User: I have an antibody Fv designed against a DUF5615 domain-containing protein from Halobacteriales. How does the starting design sit on it?

Target: MAQLSFLADEHVKRSYIHALRGNGVDVVAVIEGDRTGQKDDVHLQRSSQRNLVVVTNDDDFVRLAQKQSHTGIVFYSEQNHDPSDFVTAIRRIDRFFSPDDMRNHVEWLENWL

Starting design: VH: EVQLVESGGGLIQPGGSLRLSCAASGLTISESPISWVRQAPGKGLEWVSVIAPFGTTYYADSVKGRFTISRDNSKNTLYLQMNSLRAEDTAVYYCARLLPPRDSWGQGTLVTVSS VL: DIQMTQSPSSLSASVGDRVTITCQASQDILFALNWYQQKPGKAPKLLIYDASNLQTGVPSRFSGSGSGTDFTFTISSLQPEDIATYYCQQDESPRSTFGQGTRLEIK

In silico complex, binder last:
């Protein structure tokens, strides 16, 4: 079964990134890999080149995704999820969606909590 | 309040077909994974099938090729089409959102497969 | 599929006893293990999710522990209303398999 790989944008809390990695989720953080304040369209290009699903709470990513193809977005609207709940939702998405399912798709994290 | 209401159970002969329905309220079935779980009389719970929000489906090996899970989003209703029924398919069939802590179960509908 | 092996298949205990039920997964499921209670004629009721989290409204005498492949469900002081069959269930996979169940009776 294909496992998704994720790119956490600069607004994703470090506590979420640490919890995800501690629970077997393959996630790259923007601030670790690309330590520039790069624009959202650059992040979408990089996620596509590496077949990464972007994790974000920034509405601008969702709006940009409507204008160009992408490898998937997990959007969350609540900023104060417990890290364990965040991990649970991401792991559920990872298990139910293939990379092909995520192509050009935006999934809400809160649907899985 | 989430409610899941199963219907369509009954008595059917081996080899027959039956379609179960699960009407949902208080949730949108296209936004959560929704499952069928069955329980033969006096036996344990057996997961049968799930449909994911994107439409991907999974089946237990015991029913694969004979059962089809589907949904009608405009009616907010989940279905289980059961073909080539066997005596061992006799069970109470539950519709469930298995997404703890937001777990929801219907009351179940009985399917009896007997000559 | 991930096979869930539950022990014991049945047990009998007195009011006030500590009851322990175990569940073993055929592969690592991290913490993706839930415990359900089912009374005759009723749908299952979630008690414990993600191995150790108590569902809202469930009495504190119920608890769960474990991770990986070995999980334990405990009733600290058995009450008459706890007569039921208990199931573990993994949701690490979309193919969410259940244990065989443990029927609990009061002596």
């Amino acid at each position: 079964m294909a496992q998704l790989s994720f790119l956490a944008d600069e607004h994703v809390k470090r506590s979420y990134i640490h919890a995800l990695r501690g629970n077997g989720v393959d996630v790259v953080a923007v601030i670790e890999g690309d330590r520039t304040g790069q624009k959202d369209d650059v992040h979408l290009q990089r996620s596509s080149q590496r077949n990464l699903v972007v994790v974000t709470n920034d509405d601008d990513f969702v709006r940009l995704a409507q204008k160009q193809s992408h490898t998937g977005i997990v959007f969350y609207s609540e900023q104060n999820h417990d890290p364990s709940d965040f991990v649970t939702a991401i792991r559920r998405i990872d298990r139910f969606f293939s990379p092909d399912d995520m192509r050009n798709h935006v999934e809400w994290l809160e649907n899985w909590l | 309040e989430v409610q899941l209401v199963e219907s369509g159970g009954g008595l059917i002969q081996p080899g027959g077909s039956l379609r179960l329905s699960c009407a949902a309220s208080g949730l949108t079935i296209s936004e959560s994974p929704i499952s069928w779980v069955r329980q033969a009389p006096g036996k344990g719970l057996e997961w049968v099938s799930v449909i994911a929000p994107f439409g991907t489906t999974y089946y237990a090996d015991s029913v694969k090729g004979r059962f089809t899970i589907s949904r009608d989003n405009s009616k907010n209703t989940l279905y289980l089409q059961m073909n080539s029924l066997r005596a061992e398919d006799t069970a109470v069939y539950y519709c469930a959102r298995l997404l703890p802590p937001r777990d929801s179960w219907g009351q179940g509908t009985l399917v009896t497969v007997s000559s | 599929d991930i096979q869930m092996t539950q022990s014991p298949s049945s047990l009998s205990a007195s009011v006030g006893d500590r009851v322990t039920i175990t569940c073993q997964a055929s592969q690592d499921i991290l913490f993706a293990l839930n415990w359900y209670q089912q009374k005759p004629g009723k749908a299952p009721k979630l008690l414990i999710y993600d191995a150790s989290n108590l569902q809202t409204g469930v009495p504190s005498r119920f608890s769960g522990s474990g991770s990986g492949t070995d999980f334990t469900f405990t009733i600290s002081s058995l009450q008459p209303e706890d007569i039921a069959t208990y199931y573990c269930q993994q949701d690490e996979s979309p193919r969410s398999t259940f244990g065989q169940g443990t029927r609990l009776e009061i002596k």

Model: Heavy P33, V50, A52 and P53 cover the target's aromatic F96 and W112, with heavy F54 alongside at target F97. CDR-H3 meets target R92 and the C-terminal residues, while light D91 and E92 form salt bridges with the target's helical R91, R92 and R95. Numbering is sequential along each chain. All structures and binding effects here are model predictions, untested by any assay.

User: What does light L30V do?

Model: It is predicted to be harmless, and the parent sequence stays as it is. In CDR-L1, leucine lies against target N23 and R91, whereas the shorter valine reaches only R91. The N23 contact seems to contribute little.

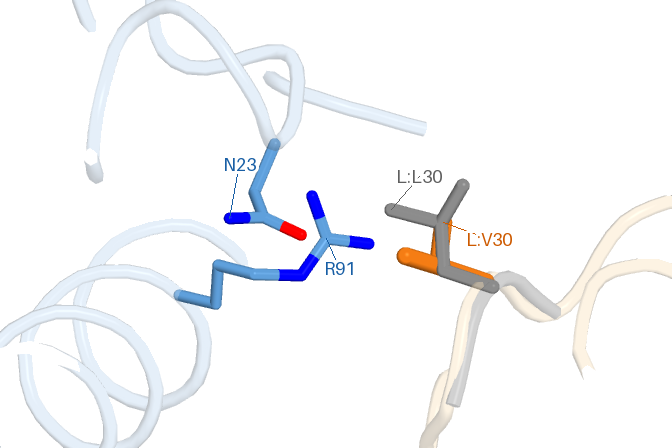
Light L30V beside target N23 and R91, with the old side chain gray, the new one orange and target residues blue. Throughout, dashed lines are the polar contacts of just the one model drawn; the text counts only contacts that most of the models share.

User: And heavy E31S?

Model: Predicted affinity rises, and this mutant becomes the parent sequence. The CDR-H1 glutamate only grazes target N111, and serine makes no lasting contact, so the contacts do not explain the gain. Removing a negative charge near the target's acidic C-terminal region is one possible reason.

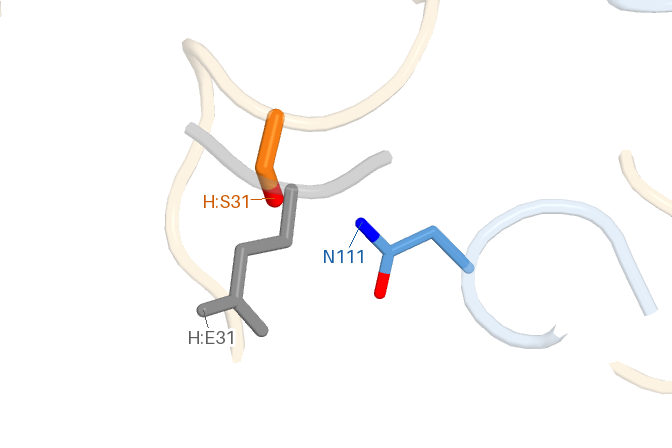
Heavy E31S with target N111.

User: How does heavy A52L fare?

Model: It is a large predicted loss and is dropped. The CDR-H2 alanine sits against target F96, and with leucine the complex cannot be placed reliably. There are thus no trustworthy new contacts to read, though a space that suits a methyl group may well be too tight for leucine.

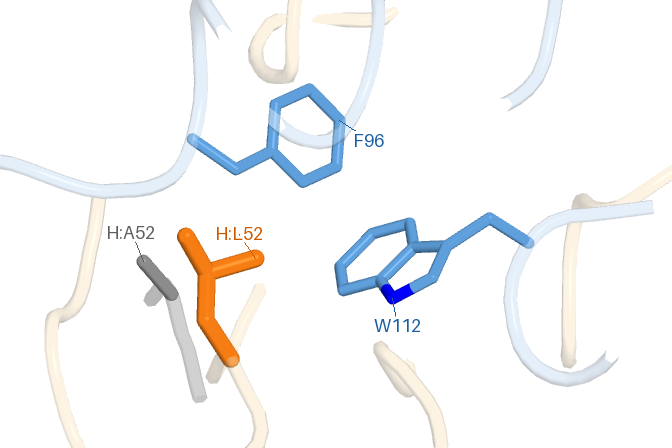
Heavy A52L with target F96 and W112.

User: What about light A32S?

Model: Predicted affinity is essentially unchanged, so alanine stays. Neither residue at this CDR-L1 position engages the target steadily, leaving the added hydroxyl without an evident partner across the interface.

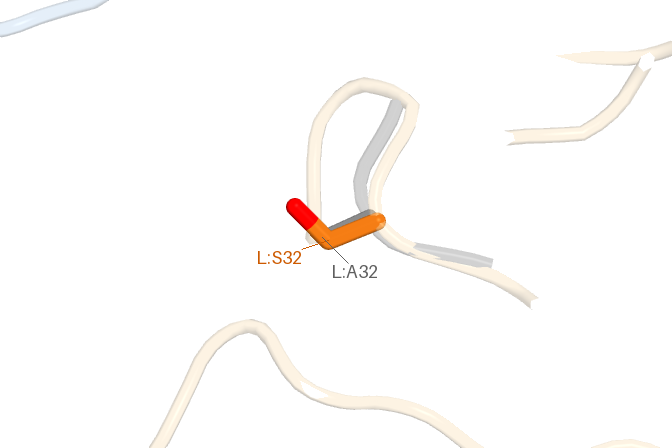
Light A32S, with no target residue near enough to draw.

User: What happens with light S93M?

Model: Predicted affinity falls sharply, and serine is retained. In CDR-L3, serine just brushes target R95. Methionine presses against target R92 and F96, but neighboring light E92 loses its backbone hydrogen bond to target R95. Fitting in the longer side chain probably displaces the loop, at a cost the added contact cannot repay.

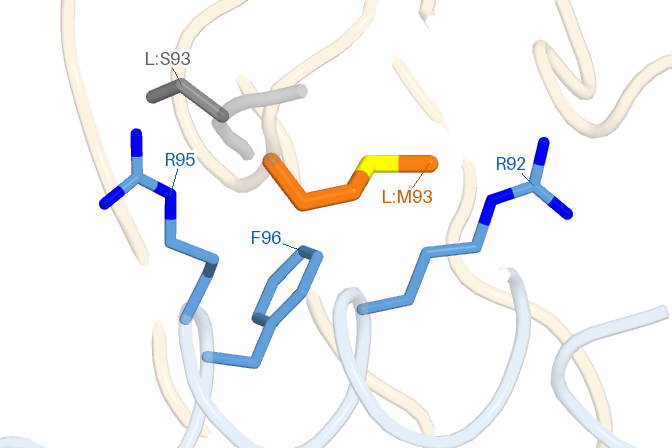
Light S93M with target R92, R95 and F96, the old binder overlaid on the new pose.

User: And heavy A52S/P100K together?

Model: The pair is predicted to be very harmful and is discarded. Polar serine at heavy 52 keeps little of alanine's contact with target F96. In CDR-H3, lysine preserves proline's backbone hydrogen bond to target R92 but lacks its rigidifying ring. Farther off, light L30 leaves target N23 and light D50 loses its hydrogen bond to target T88, suggesting a shifted fit. Either edit or both could be responsible.

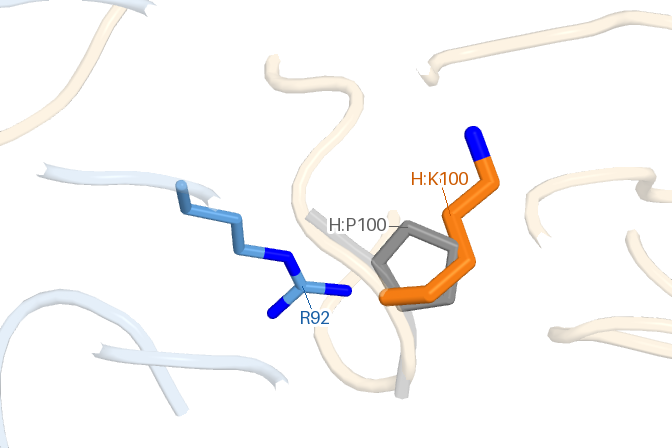
Heavy P100K with target R92.

User: What does heavy F54K do?

Model: It is expected to help, and it joins heavy E31S in the parent sequence. This CDR-H2 position rests against target F97, D101 and H105 both before and after. Lysine's hydrocarbon stem can plausibly stand in for the ring, while its positive charge may suit the acidic D101, although no salt bridge appears.

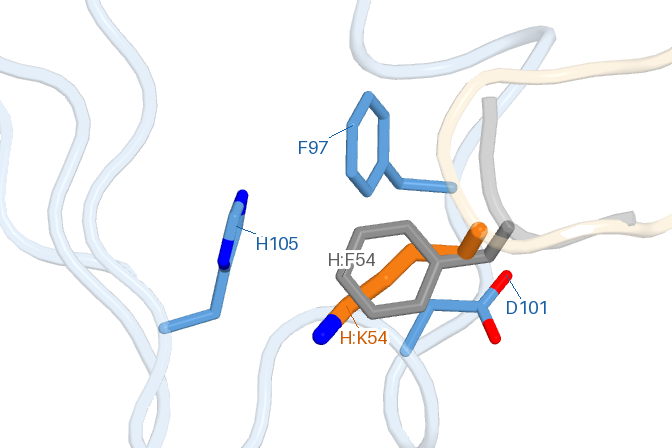
Heavy F54K among target F97, D101 and H105.

User: How about heavy I34M?

Model: Predicted affinity holds level, and the edit is not carried forward. It exchanges one hydrophobic side chain for another in CDR-H1, and neither has a stable contact with the target.

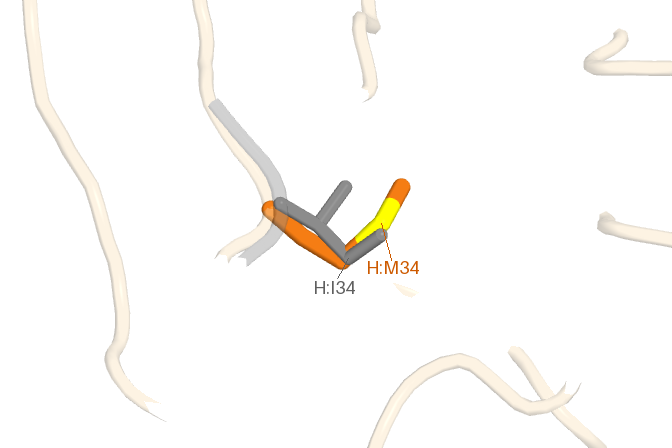
Heavy I34M, with no target residue within drawing range.

User: And light S96A?

Model: It is expected neither to help nor to hurt, so the parent sequence stands. This CDR-L3 position makes no persistent target contact as serine or alanine, and the hydroxyl appears dispensable.

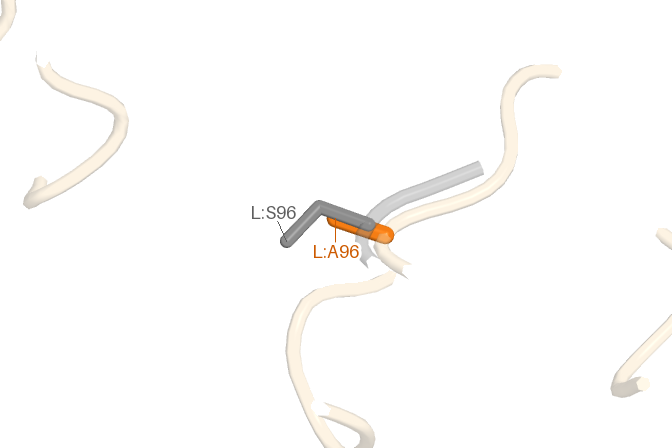
Light S96A, with no target residue close enough to show.

User: What comes of heavy P53L/L99M?

Model: Predicted affinity is much lower, and neither edit is kept. Heavy 53 in CDR-H2 still meets target F97 and W112, and heavy 99 in CDR-H3 still meets target R92 and W112. Heavy K54 even gains a hydrogen bond to the backbone of target D101, so the contacts do not account for the loss. Lost proline rigidity or crowding around W112 could matter, but the edits cannot be judged separately.

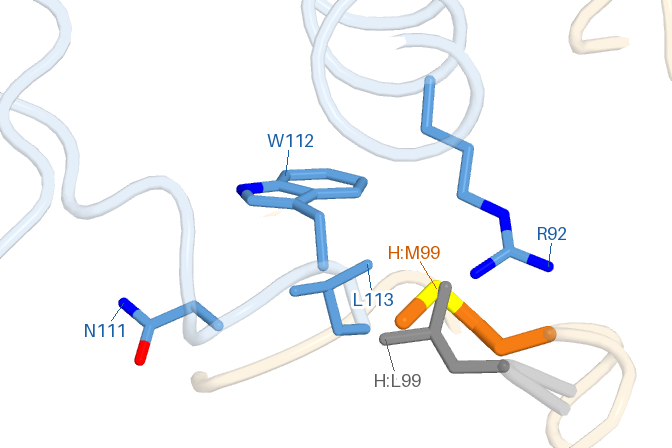
Heavy L99M with target R92, N111, W112 and L113.

User: What about light D91W?

Model: It is predicted to be harmless but brings no gain, so aspartate stays. This CDR-L3 residue gives up its salt bridge with target R92, and tryptophan instead lies across target T88, R91 and R92. Light F31 also picks up target R91. The broader packing may roughly compensate for the lost charge pair.

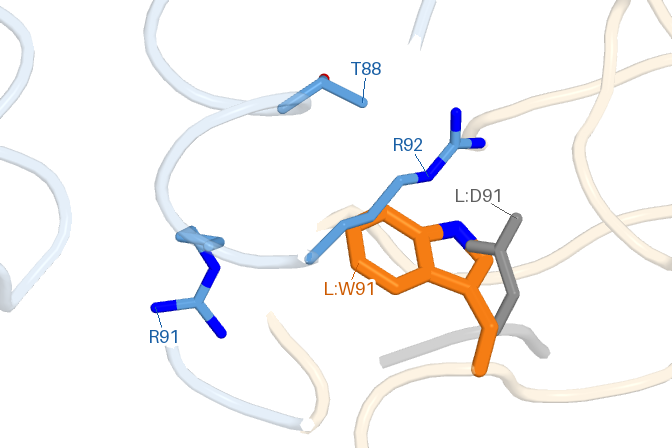
Light D91W with target T88, R91 and R92.

User: How does light L30A compare?

Model: Predicted affinity is about the same, and leucine remains. In the current parent sequence it leans on target R91, while alanine only skims target N23 and R91. Together with the valine mutant, this suggests that side-chain size matters little here.

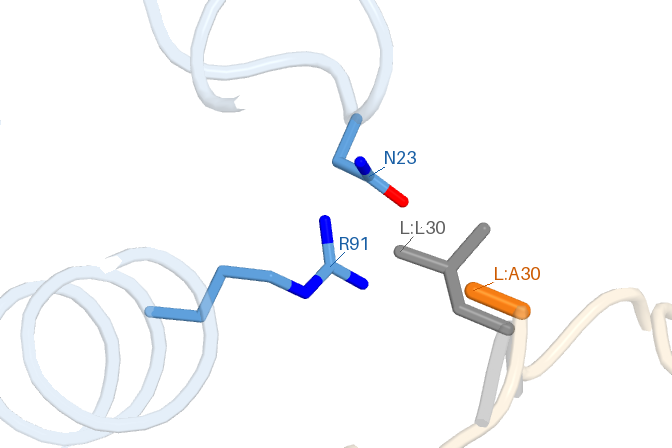
Light L30A with target N23 and R91.

User: And light P94T?

Model: There is no clear predicted gain or loss, so proline is retained. Threonine occupies the same CDR-L3 spot against target R95 and F96. A similarly compact side chain seems able to supply that contact without the ring.

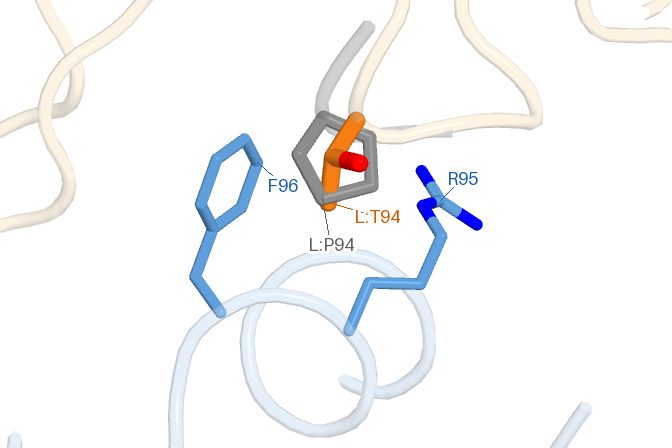
Light P94T beside target R95 and F96.

User: What happens with heavy R102I/light L30I?

Model: This mutant is expected to hurt and is set aside. Heavy R102 in CDR-H3 hydrogen-bonds to the backbone of target E110, N111 and L113 and rests on L113. Isoleucine's side chain cannot make those bonds and hardly reaches L113, though heavy P101 now contacts it. Light I30 keeps target R91 and adds N23. Since light 30 tolerates other edits, losing the arginine is the likelier cause, but it is not tested alone.

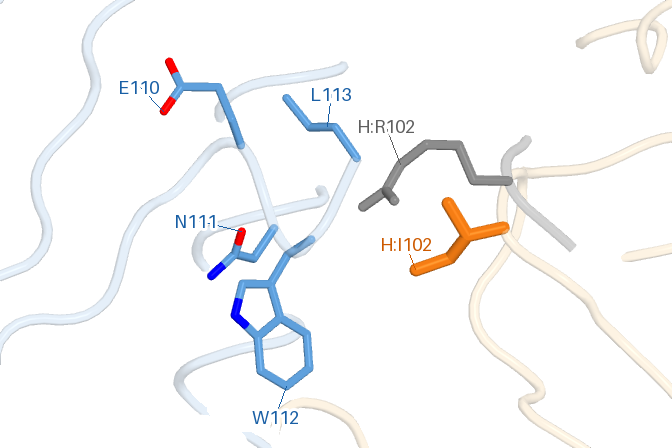
Heavy R102I with target E110, N111, W112 and L113.

User: What does heavy P100Y do?

Model: Predicted affinity falls steeply, so proline stays. Tyrosine retains the backbone hydrogen bond to target R92, and light F31 gains contact with target N23, but light D91 loses its salt bridge to target R92. Light D91W gives up that bridge harmlessly, albeit with new packing, so the bridge may not be the whole explanation. Both mutants that replace heavy P100 fare badly, which suggests that CDR-H3 depends on its compact, rigid ring.

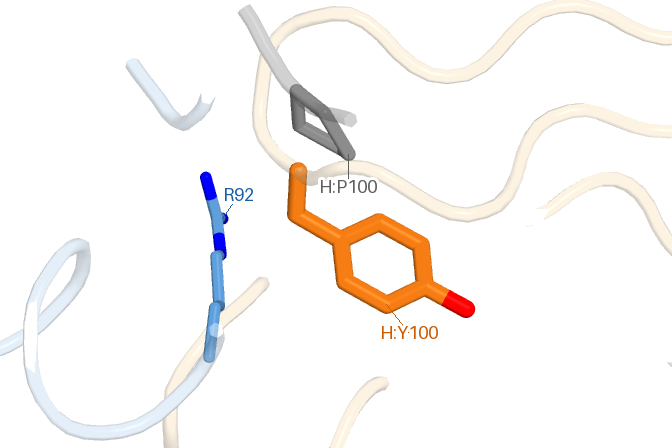
Heavy P100Y with target R92.

User: How about heavy L99G/light D50L?

Model: The pair is a predicted gain, and both edits enter the parent sequence. Heavy 99 gives up side-chain contact with target R92 and W112, and glycine makes a backbone hydrogen bond to R92 instead. Heavy P100 now settles against target T88 and R92, and heavy P101 against target D85. In CDR-L2, light 50 trades a hydrogen bond to target T88 for packing against target S84.

Meanwhile, heavy R102 loses its hydrogen bonds to the backbone of target N111 and L113, and light L30 leaves target R91. Glycine may let CDR-H3 approach the helix more closely, and leucine removes a negative charge near target D85, but neither edit can be credited alone.

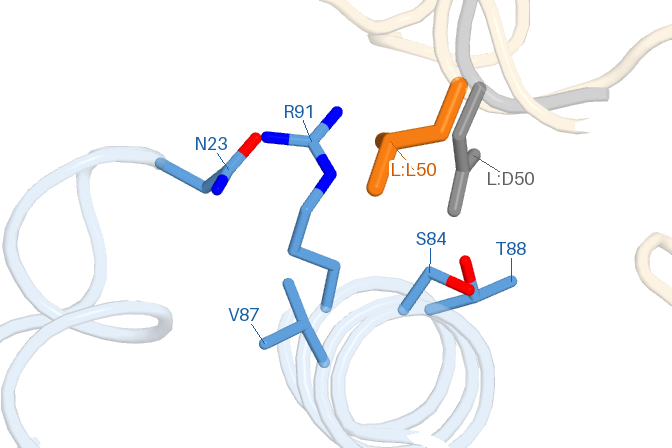
Light D50L with target N23, S84, V87, T88 and R91, the old binder overlaid on the new pose.

User: And heavy K54M/light L50D?

Model: Predicted affinity is lower, and the parent sequence is kept. Methionine stays against target F97 and D101 but lacks lysine's charge and its contact with target H105, which in the parent sequence includes a hydrogen bond. Restoring aspartate moves light 50 from target S84 back to a hydrogen bond and packing with T88.

The hydrogen bonds from heavy G99 to target R92 and from light N53 to target S84 disappear, as does heavy P101's contact with target D85. Light F31 gains target N23 and light D91 gains a backbone hydrogen bond to target R95, apparently too little to compensate. Both edits may contribute.

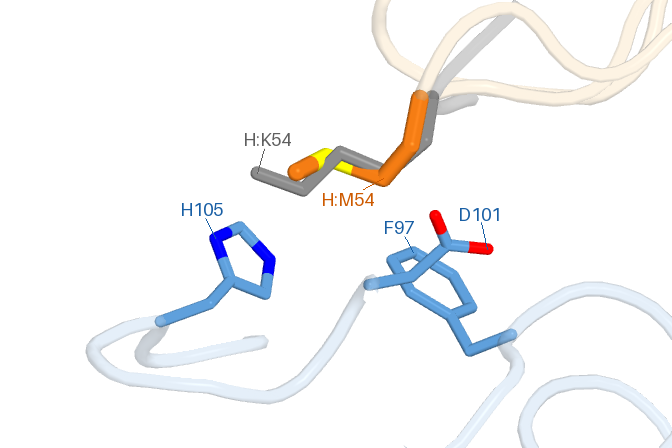
Heavy K54M with target F97, D101 and H105.

User: Which design is best overall?

Model: It carries heavy E31S/F54K/L99G and light D50L. Its predicted affinity is far higher than the starting design's, and its interface is modeled with confidence.

Final design: VH: EVQLVESGGGLIQPGGSLRLSCAASGLTISSSPISWVRQAPGKGLEWVSVIAPKGTTYYADSVKGRFTISRDNSKNTLYLQMNSLRAEDTAVYYCARLGPPRDSWGQGTLVTVSS VL: DIQMTQSPSSLSASVGDRVTITCQASQDILFALNWYQQKPGKAPKLLIYLASNLQTGVPSRFSGSGSGTDFTFTISSLQPEDIATYYCQQDESPRSTFGQGTRLEIK

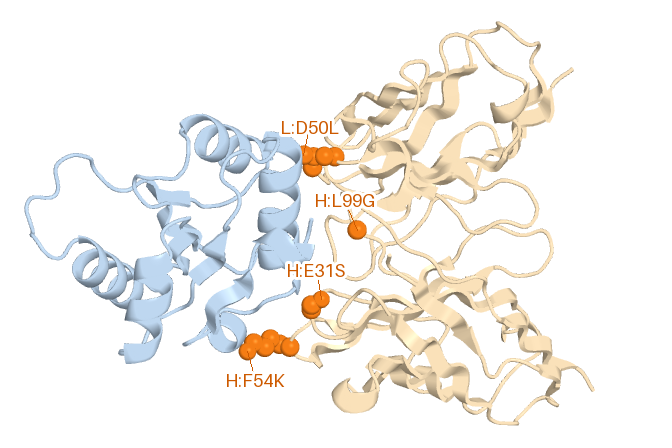
The whole final complex, with the target pale blue, the binder pale orange and side chains that differ from the start as orange spheres.

User: What does this target want from a binder?

Model: The predictions favor compact nonpolar residues over target F96, F97 and W112, supplied by heavy P33, V50, A52 and P53, with proline or threonine at light 94. They prefer lysine at heavy 54, beside target D101 and H105, and serine over glutamate at heavy 31.

Along the target helix, they favor heavy G99 and P100 offering backbone hydrogen bonds to target R92, combined with light L50 against target S84. Light N53 and Y49 add hydrogen bonds to target S84 and D85, and acidic light E92 pairs with target R91 and R95. Heavy P101 and R102 cover target L113, and that arginine is probably worth keeping.

They disfavor added bulk at heavy 52 or light 93, replacing heavy P100, and the pairs heavy P53L/L99M and heavy K54M/light L50D. The single edits at light 30, 32, 91, 94 and 96 and heavy 34 make little difference. Where the loops already lie close to this target, the predictions favor preserving their fit over adding larger side chains.